Designing a minibinder against addiction module antidote protein

Target sequence: MSGETYTPWDSAEFLDDDEARIEYLKAALAENDPEFFAKAVGNVARAMGMTTVARGAQLGRPSLYKSLSGERDPRLGTVMRVLDALGVRLTVAPGSV

Starting binder: MSREARRRAIELIASIAGASPEEKLEALEEIEELAGGIEDPEFREKIEMLKRMARSGGMSEEERKVFMRALRELLRIFVRASQ

Here is the predicted structure of the unmutated complex.
């Protein structure tokens, strides 16, 4: 079974901690892959409550699920609104080249 | 370490806090294997500590806090390794 990874557990317990949420999102963002980052943001949103997050980001729940599924490249504006609803701010730093 | 291996390790780290002791050990061993190319000395120290804690079975509230902190530290190591 190539590539199938075992993750039977909900990440909600880990992501209930504010510091863990930030470190998780940082690690996902460092992968420089918008679909992977979107999935990570979705995991955080589920841990905090999808209904609450969708309302804060001014999105319908179906749109939020689709945007954060990791199966699509979400619009940057959508990601930024969701992060704002999560209390998370994007910043920039020098890249390693 | 391949990008796919690193992504899998990140997801495992985020998901093992609620797993059974046996599942924790299995996941930690997978993370260790996936991260075989990481040369950060803190990585080995943290992974061995996490494995020892998982082997001991049930965790007190204080032990769980230590476990969670170590998981966060693994994520920081992955960020450093990616830069």
């Amino acid at each position: 079974m190539s590539g199938e990874t075992y993750t039977p557990w909900d990440s909600a317990e880990f992501l209930d901690d504010d510091e863990a949420r930030i470190e998780y999102l940082k690690a996902a963002l460092a992968e420089n892959d918008p679909e992977f980052f979107a999935k990570a943001v979705g995991n955080v949103a589920r841990a905090m409550g999808m209904t609450t997050v969708a309302r804060g980001a001014q999105l319908g729940r179906p749109s939020l699920y689709k945007s954060l599924s990791g199966e699509r490249d979400p619009r940057l504006g959508t990601v930024m609104r969701v992060l704002d609803a999560l209390g998370v701010r994007l910043t920039v730093a020098p890249g390693s080249v | 370490m391949s990008r796919e291996a690193r992504r899998r390790a990140i997801e495992l780290i985020a998901s093992i806090a609620g797993a059974s002791p046996e599942e924790k050990l299995e996941a930690l061993e997978e993370i260790e294997e996936l991260a075989g190319g990481i040369e950060d000395p803190e990585f080995r120290e943290k992974i061995e500590m996490l494995k020892r804690m998982a082997r001991s079975g049930g965790m007190s509230e204080e032990e769980r806090k230590v476990f969670m902190r170590a998981l966060r530290e693994l994520l920081r190591i992955f960020v450093r390794a990616s830069q």

All structures here are generated by a model, and all effects on binding are predicted from them rather than measured.

1. What happens when R6K, A17W and G18F are made together in the binder's helix 1? Prediction: The mutant comes out far behind the starting design, which remains the incumbent. Originally, R6 forms a salt bridge with target E31, A17 rests against target E13 and F14, and G18 just grazes E13. The mutant cannot be placed reliably on the target. Two adjacent aromatic rings may crowd the interface, but their effect cannot be separated from that of R6K.

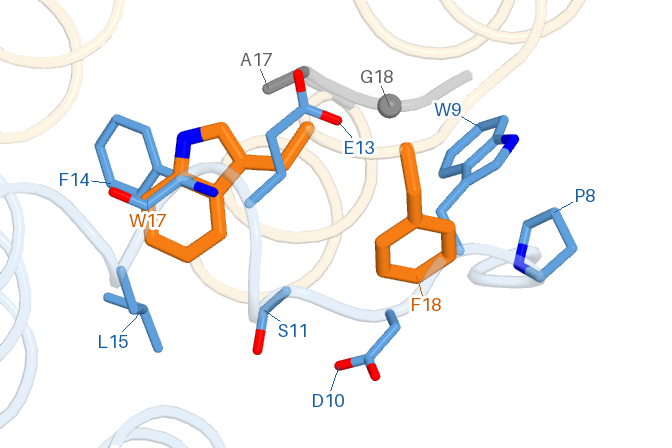
A17W and G18F overlaid on the earlier pose near target W9, E13 and F14, with old side chains gray, new ones orange and target residues blue. The close-ups each come from a single predicted structure, whose polar contacts are dashed; the text goes by what most predictions agree on, which may be fewer bonds.

2. How do R3K and R7I in helix 1 fare with S82A in helix 4? Prediction: They come out ahead, and all three are carried forward. R3 only brushes target E31, whereas K3 lies against E31 and D33 and forms a salt bridge with D33. I7 gives up the arginine's salt bridges to those two acids but still meets target E31 and F36. A82 loses a faint contact with target A30. Isoleucine may suit the F36 ring while lysine takes over the charge pairing, though no mutation is tested alone.

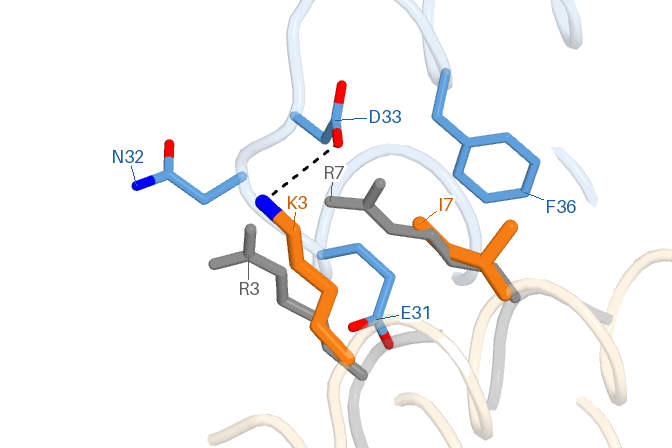
R7I and R3K beside target E31, D33 and F36.

3. What does R76N do in helix 4? Prediction: It brings a loss, and the incumbent stays. R76 lies against target E23 and forms a salt bridge with it, while the shorter, neutral asparagine hardly reaches that residue. The missing charge pair and packing probably explain the result.

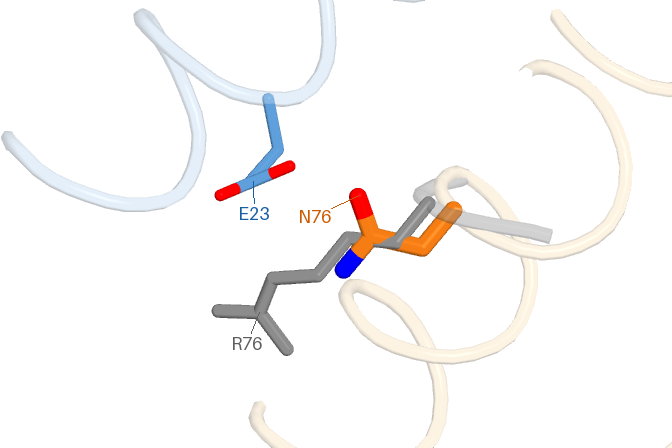
R76N beside target E23.

4. What follows from I10K in helix 1 with L71M in helix 4? Prediction: The loss is large, and neither is kept. I10 nestles among target Y24, A27, E31 and F36, and L71 meets target F14. No dependable binding arrangement emerges for the mutant. Putting a charge among largely nonpolar neighbours at position 10 is a plausible cause, although L71M may contribute.

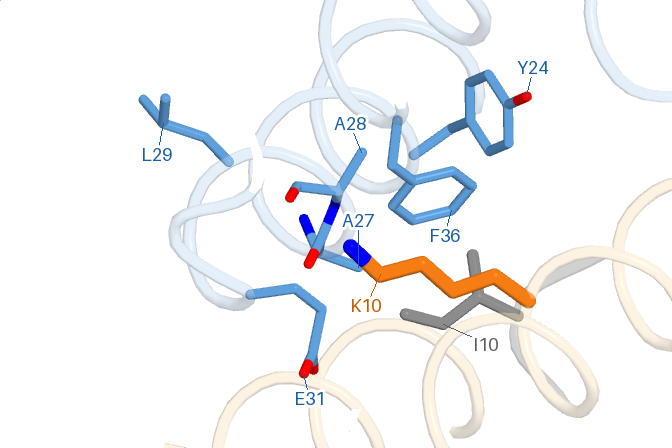
I10K overlaid on the earlier pose among target Y24, A27, E31 and F36.

5. How does I10M fare alone? Prediction: It comes out far behind, so isoleucine stays. Methionine keeps the contacts with target A27, E31 and F36 but loses Y24. Being nonpolar is apparently not enough here: the branched isoleucine may fill this site in a way that a flexible, unbranched chain does not.

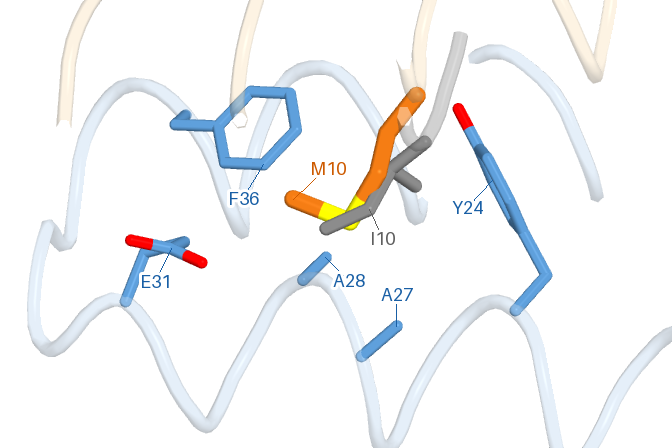
I10M among target Y24, A27, E31 and F36.

6. What is the effect of R6N, L12I and G18Y, all in helix 1? Prediction: The mutant falls behind the incumbent. N6 still touches target E31, but a hydrogen bond replaces the salt bridge. Position 12 has no stable target contact before or after, and Y18 turns a glancing contact with target E13 into packing. The lost charge pair or the bulk at position 18 could each be responsible.

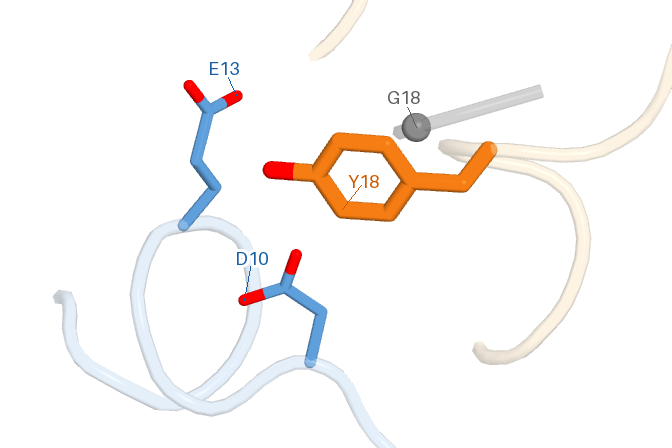
G18Y near target D10 and E13.

7. Where do A17L in helix 1 and V79W in helix 4 leave the design? Prediction: It comes out ahead and becomes the incumbent. L17 meets the same target residues as alanine, E13 and F14. V79 touches target A27, and W79 covers both that residue and K26. Elsewhere, binder I7 picks up target D33, and binder M68 picks up target D17. The larger side chains probably bury more nonpolar surface, but the credit belongs to the pair.

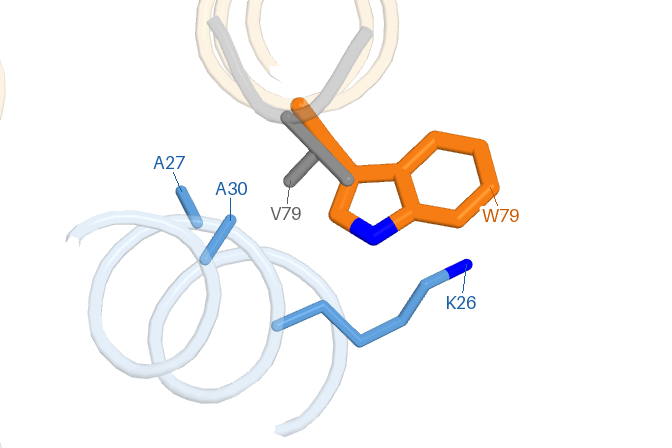
V79W beside target K26, A27 and A30.

8. What comes of I7W, E23Y and R72N, in binder helices 1, 2 and 4? Prediction: A large loss follows, and the incumbent stands. I7 contacts target E31, D33 and F36, and binder E23 hydrogen-bonds to target W9. R72 lies across target F14, E19 and A20, with salt bridges to D17 and E19. The mutant's position on the target is uncertain. Removing those polar partners while adding two large rings offers several possible causes.

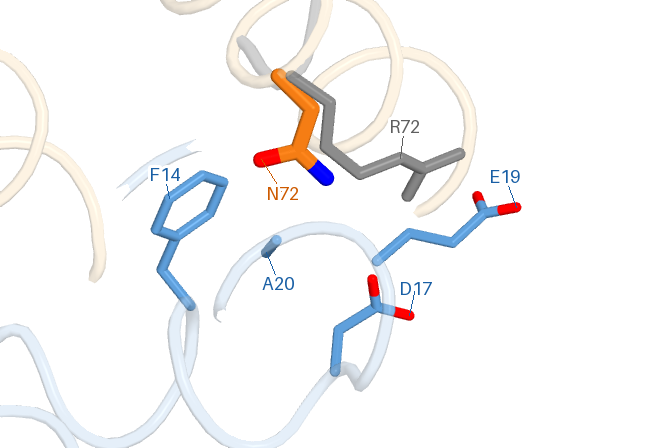
R72N overlaid on the earlier pose near target F14, D17, E19 and A20.

9. How does the design respond to E11T in helix 1? Prediction: It makes a gain, and T11 joins the incumbent. E11 hydrogen-bonds to target Y24 and touches F36, whereas threonine rests against target T5. Binder R8 also gains contact with target E4. A small, neutral side chain may let the target's N-terminal loop settle along helix 1, and shedding a negative charge may help beside this acidic surface.

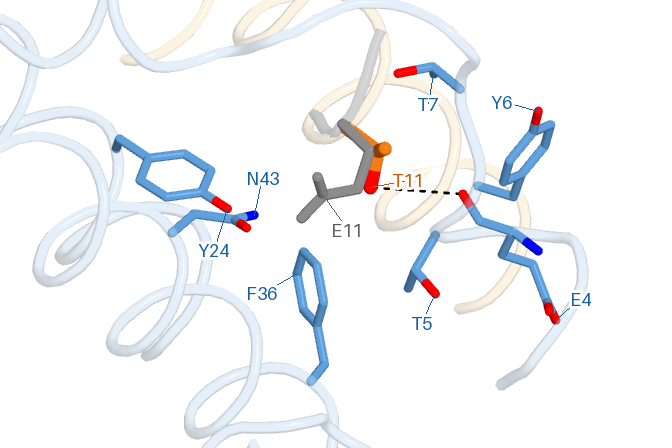
E11T with target E4, T5, Y24 and F36.

10. What if the binder takes E4A in helix 1 and L71G in helix 4? Prediction: It lands far behind, and both are discarded. In the incumbent, binder E4 touches target E4, and L71 sits against target F14. Modelling finds no trustworthy fit for the mutant. Glycine removes a nonpolar partner of F14 and tends to destabilize helices, making L71G the likelier cause, though it is not isolated.

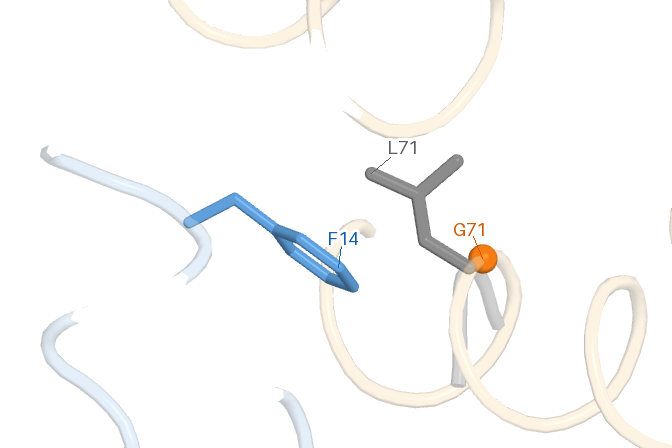
L71G overlaid on the earlier pose beside target F14.

11. What do G18I in helix 1 and R72N in helix 4 do together? Prediction: They produce a large loss and are not kept. G18 only skims target W9 and D10, while R72 pairs with target D17 and E19. The mutant has no reliable placement from which to read contacts. Both mutants carrying R72N fall far behind, which suggests that its salt bridges matter, but each also adds bulk elsewhere.

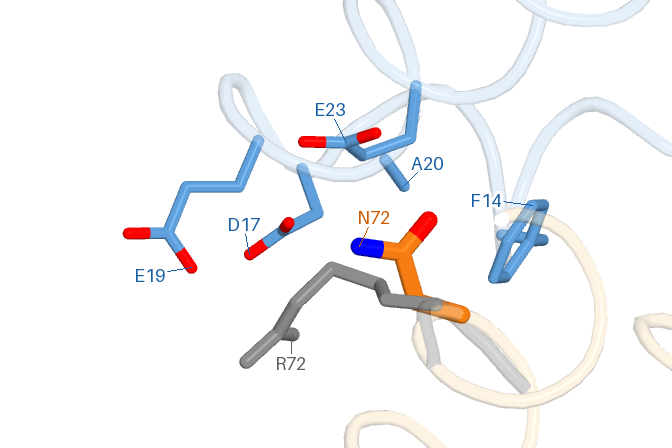
R72N overlaid on the earlier pose near target F14, D17, E19 and E23.

12. What does G18W do by itself? Prediction: The mutant comes out behind, and glycine stays. Where G18 lightly touches target W9 and D10, tryptophan leans on target E13. Meanwhile, binder L12, S15 and R64 lose their packing against target W9, S11 and E13, respectively. The ring seems to make its contact at the expense of others, consistent with the predicted loss for each mutant so far that enlarges this position.

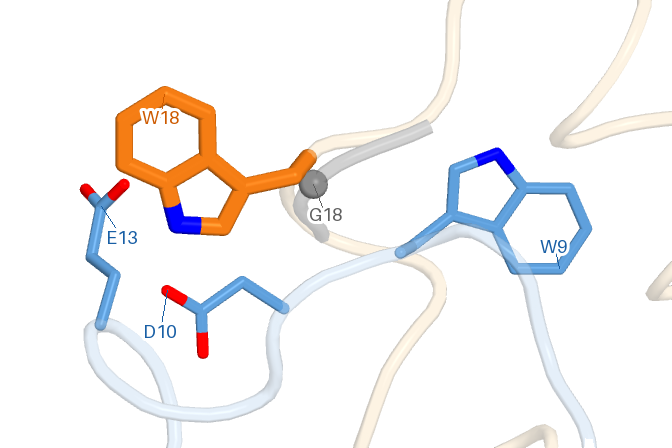
G18W near target W9, D10 and E13.

13. How do R6N and R8K in helix 1 combine with L75W in helix 4? Prediction: The combination ends up far behind the incumbent. R6 forms a salt bridge with target E31, R8 hydrogen-bonds to the backbone of target G3 and Y6, and L75 fits among target F14, E23 and Y24. No convincing complex is found for the mutant. Tryptophan may be too large for the leucine's site, and replacing either arginine could add to the cost.

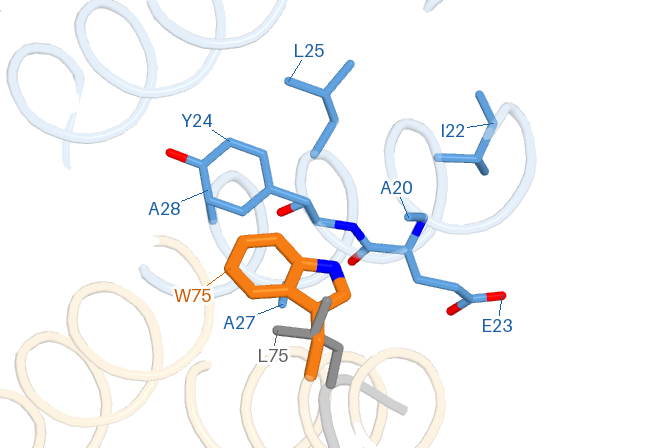
L75W overlaid on the earlier pose near target A20, E23, Y24 and A27.

14. What changes with E23D in the binder's helix 2? Prediction: The mutant comes out about level, so the incumbent keeps glutamate. The shorter aspartate still touches target W9 but loses the hydrogen bond to it, and binder L12 also loses its W9 contact. That hydrogen bond therefore appears dispensable, at least while other packing around the ring remains.

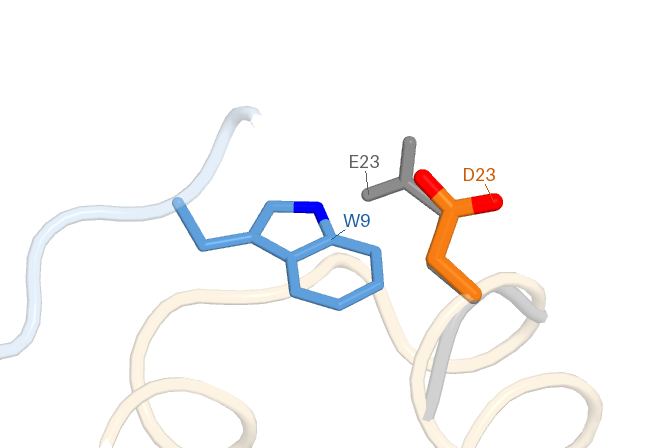
Binder E23D beside target W9.

15. What results from R8K, L12I and I16M in helix 1? Prediction: There is a large loss, and none is retained. R8 holds the backbone of target G3 and Y6 and touches target E4. L12 rests on target W9, which I16 scarcely reaches. How the mutant would sit is unresolved. Lysine may be unable to reproduce arginine's spread of hydrogen bonds, or the other mutations may disturb the surface facing W9.

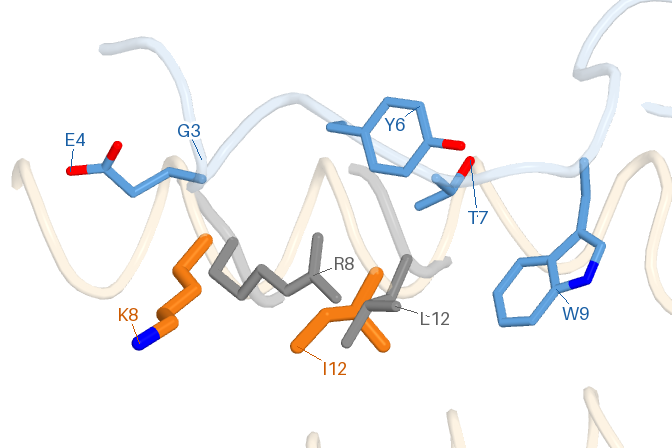
R8K and L12I overlaid on the earlier pose near target G3, E4, Y6 and W9.

16. How does I16W fare on its own? Prediction: It trails far behind, and isoleucine stays. The faint contact of I16 with target W9 gives way to no stable contact, and the binder shifts on the target. Binder K3 gains packing against target D33, but R8 loses target E4 and its hydrogen bond to the Y6 backbone, and I10 loses target E31. The effect looks indirect, perhaps because the large ring disturbs the binder's own packing.

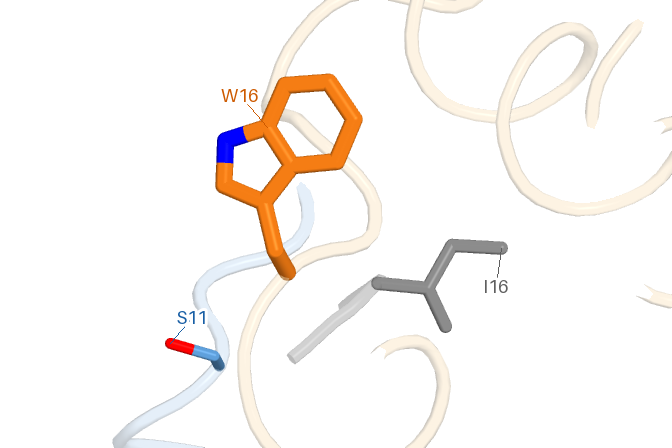
I16W near target S11, with the old binder overlaid on the new pose.

17. What happens with E4Y and G18Y in the binder's helix 1, plus A19F in the following loop? Prediction: The mutant takes a large loss, leaving the incumbent in place. Beforehand, binder E4 touches target E4, G18 grazes target W9 and D10, and A19 lies against W9. The model cannot settle on a placement afterwards. Crowding near W9 would fit the other results at position 18, although E4Y may also play a part.

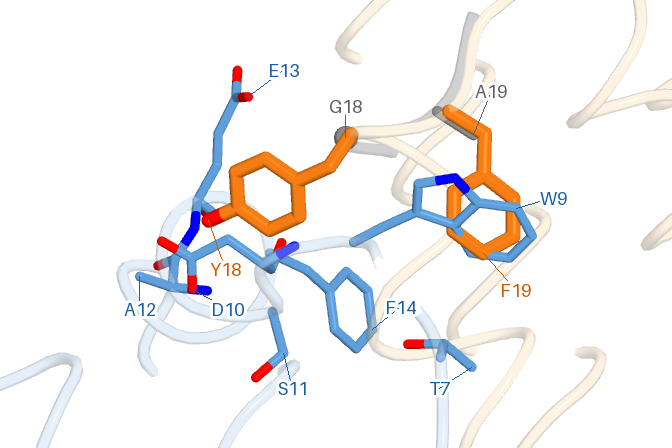
G18Y and A19F overlaid on the earlier pose near target W9, D10 and E13.

18. What is the effect of L17I in helix 1? Prediction: The two designs are roughly even, and the incumbent keeps leucine. Both side chains meet target E13 and F14. Binder M68 trades target D17 for E13, while binder R64 stops packing against E13. The site seems to accept either branching pattern in a nonpolar residue of this size.

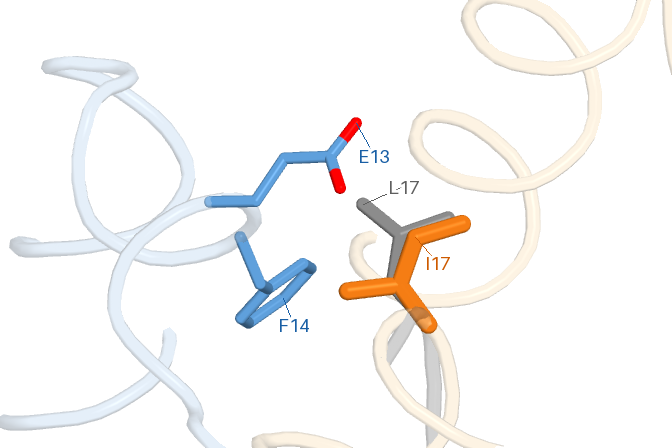
L17I beside target E13 and F14.

The best design overall is mutant 9, which carries R3K, R7I, E11T, A17L, V79W and S82A. It comes out far ahead of the starting design in the prediction, and its interface is modelled with confidence.

Final binder: MSKEARIRAITLIASILGASPEEKLEALEEIEELAGGIEDPEFREKIEMLKRMARSGGMSEEERKVFMRALRELLRIFWRAAQ

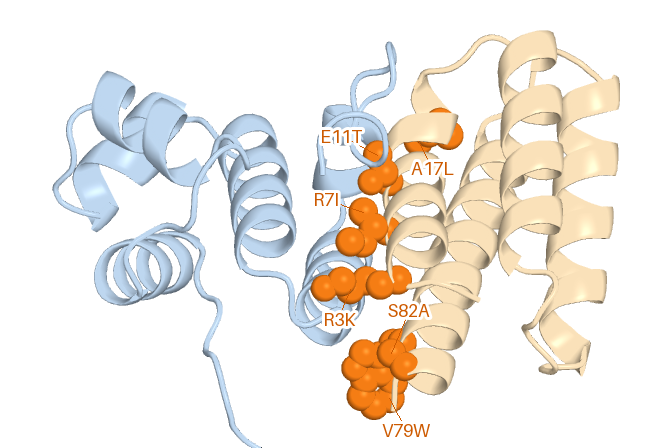
The final complex, with the target pale blue, the binder pale orange and side chains that differ from the start as orange spheres.

What does this target want from a binder? The predictions favor closely fitted nonpolar side chains on helices 1 and 4. The clearest case is isoleucine at position 10, against target Y24, A27, E31 and F36, where even methionine brings a large predicted loss. Binder A14, M68, L71 and L75 surround target F14, joined by leucine or isoleucine at 17. I7 and W79 extend the nonpolar surface, though each is favored only as part of a combination.

Around that surface, the predictions favor positive side chains facing the target's acids: binder K3 with target D33, R6 with E31, R64 with E13, R72 with D17 and E19, and R76 with E23. Of these, only R76 is tested alone. Along the target's N-terminal loop, they favor a small, neutral threonine at 11, in a design where R8 hydrogen-bonds to the target backbone. Either glutamate or aspartate at binder position 23 serves beside target W9.

The predictions argue against bulk at binder G18, tryptophan at 16, and trading salt-bridging arginines for asparagine. Combinations that replace L71 or L75 also fare badly, so those leucines are best left in place. A new contact is not expected to help binding if it displaces the ones around it.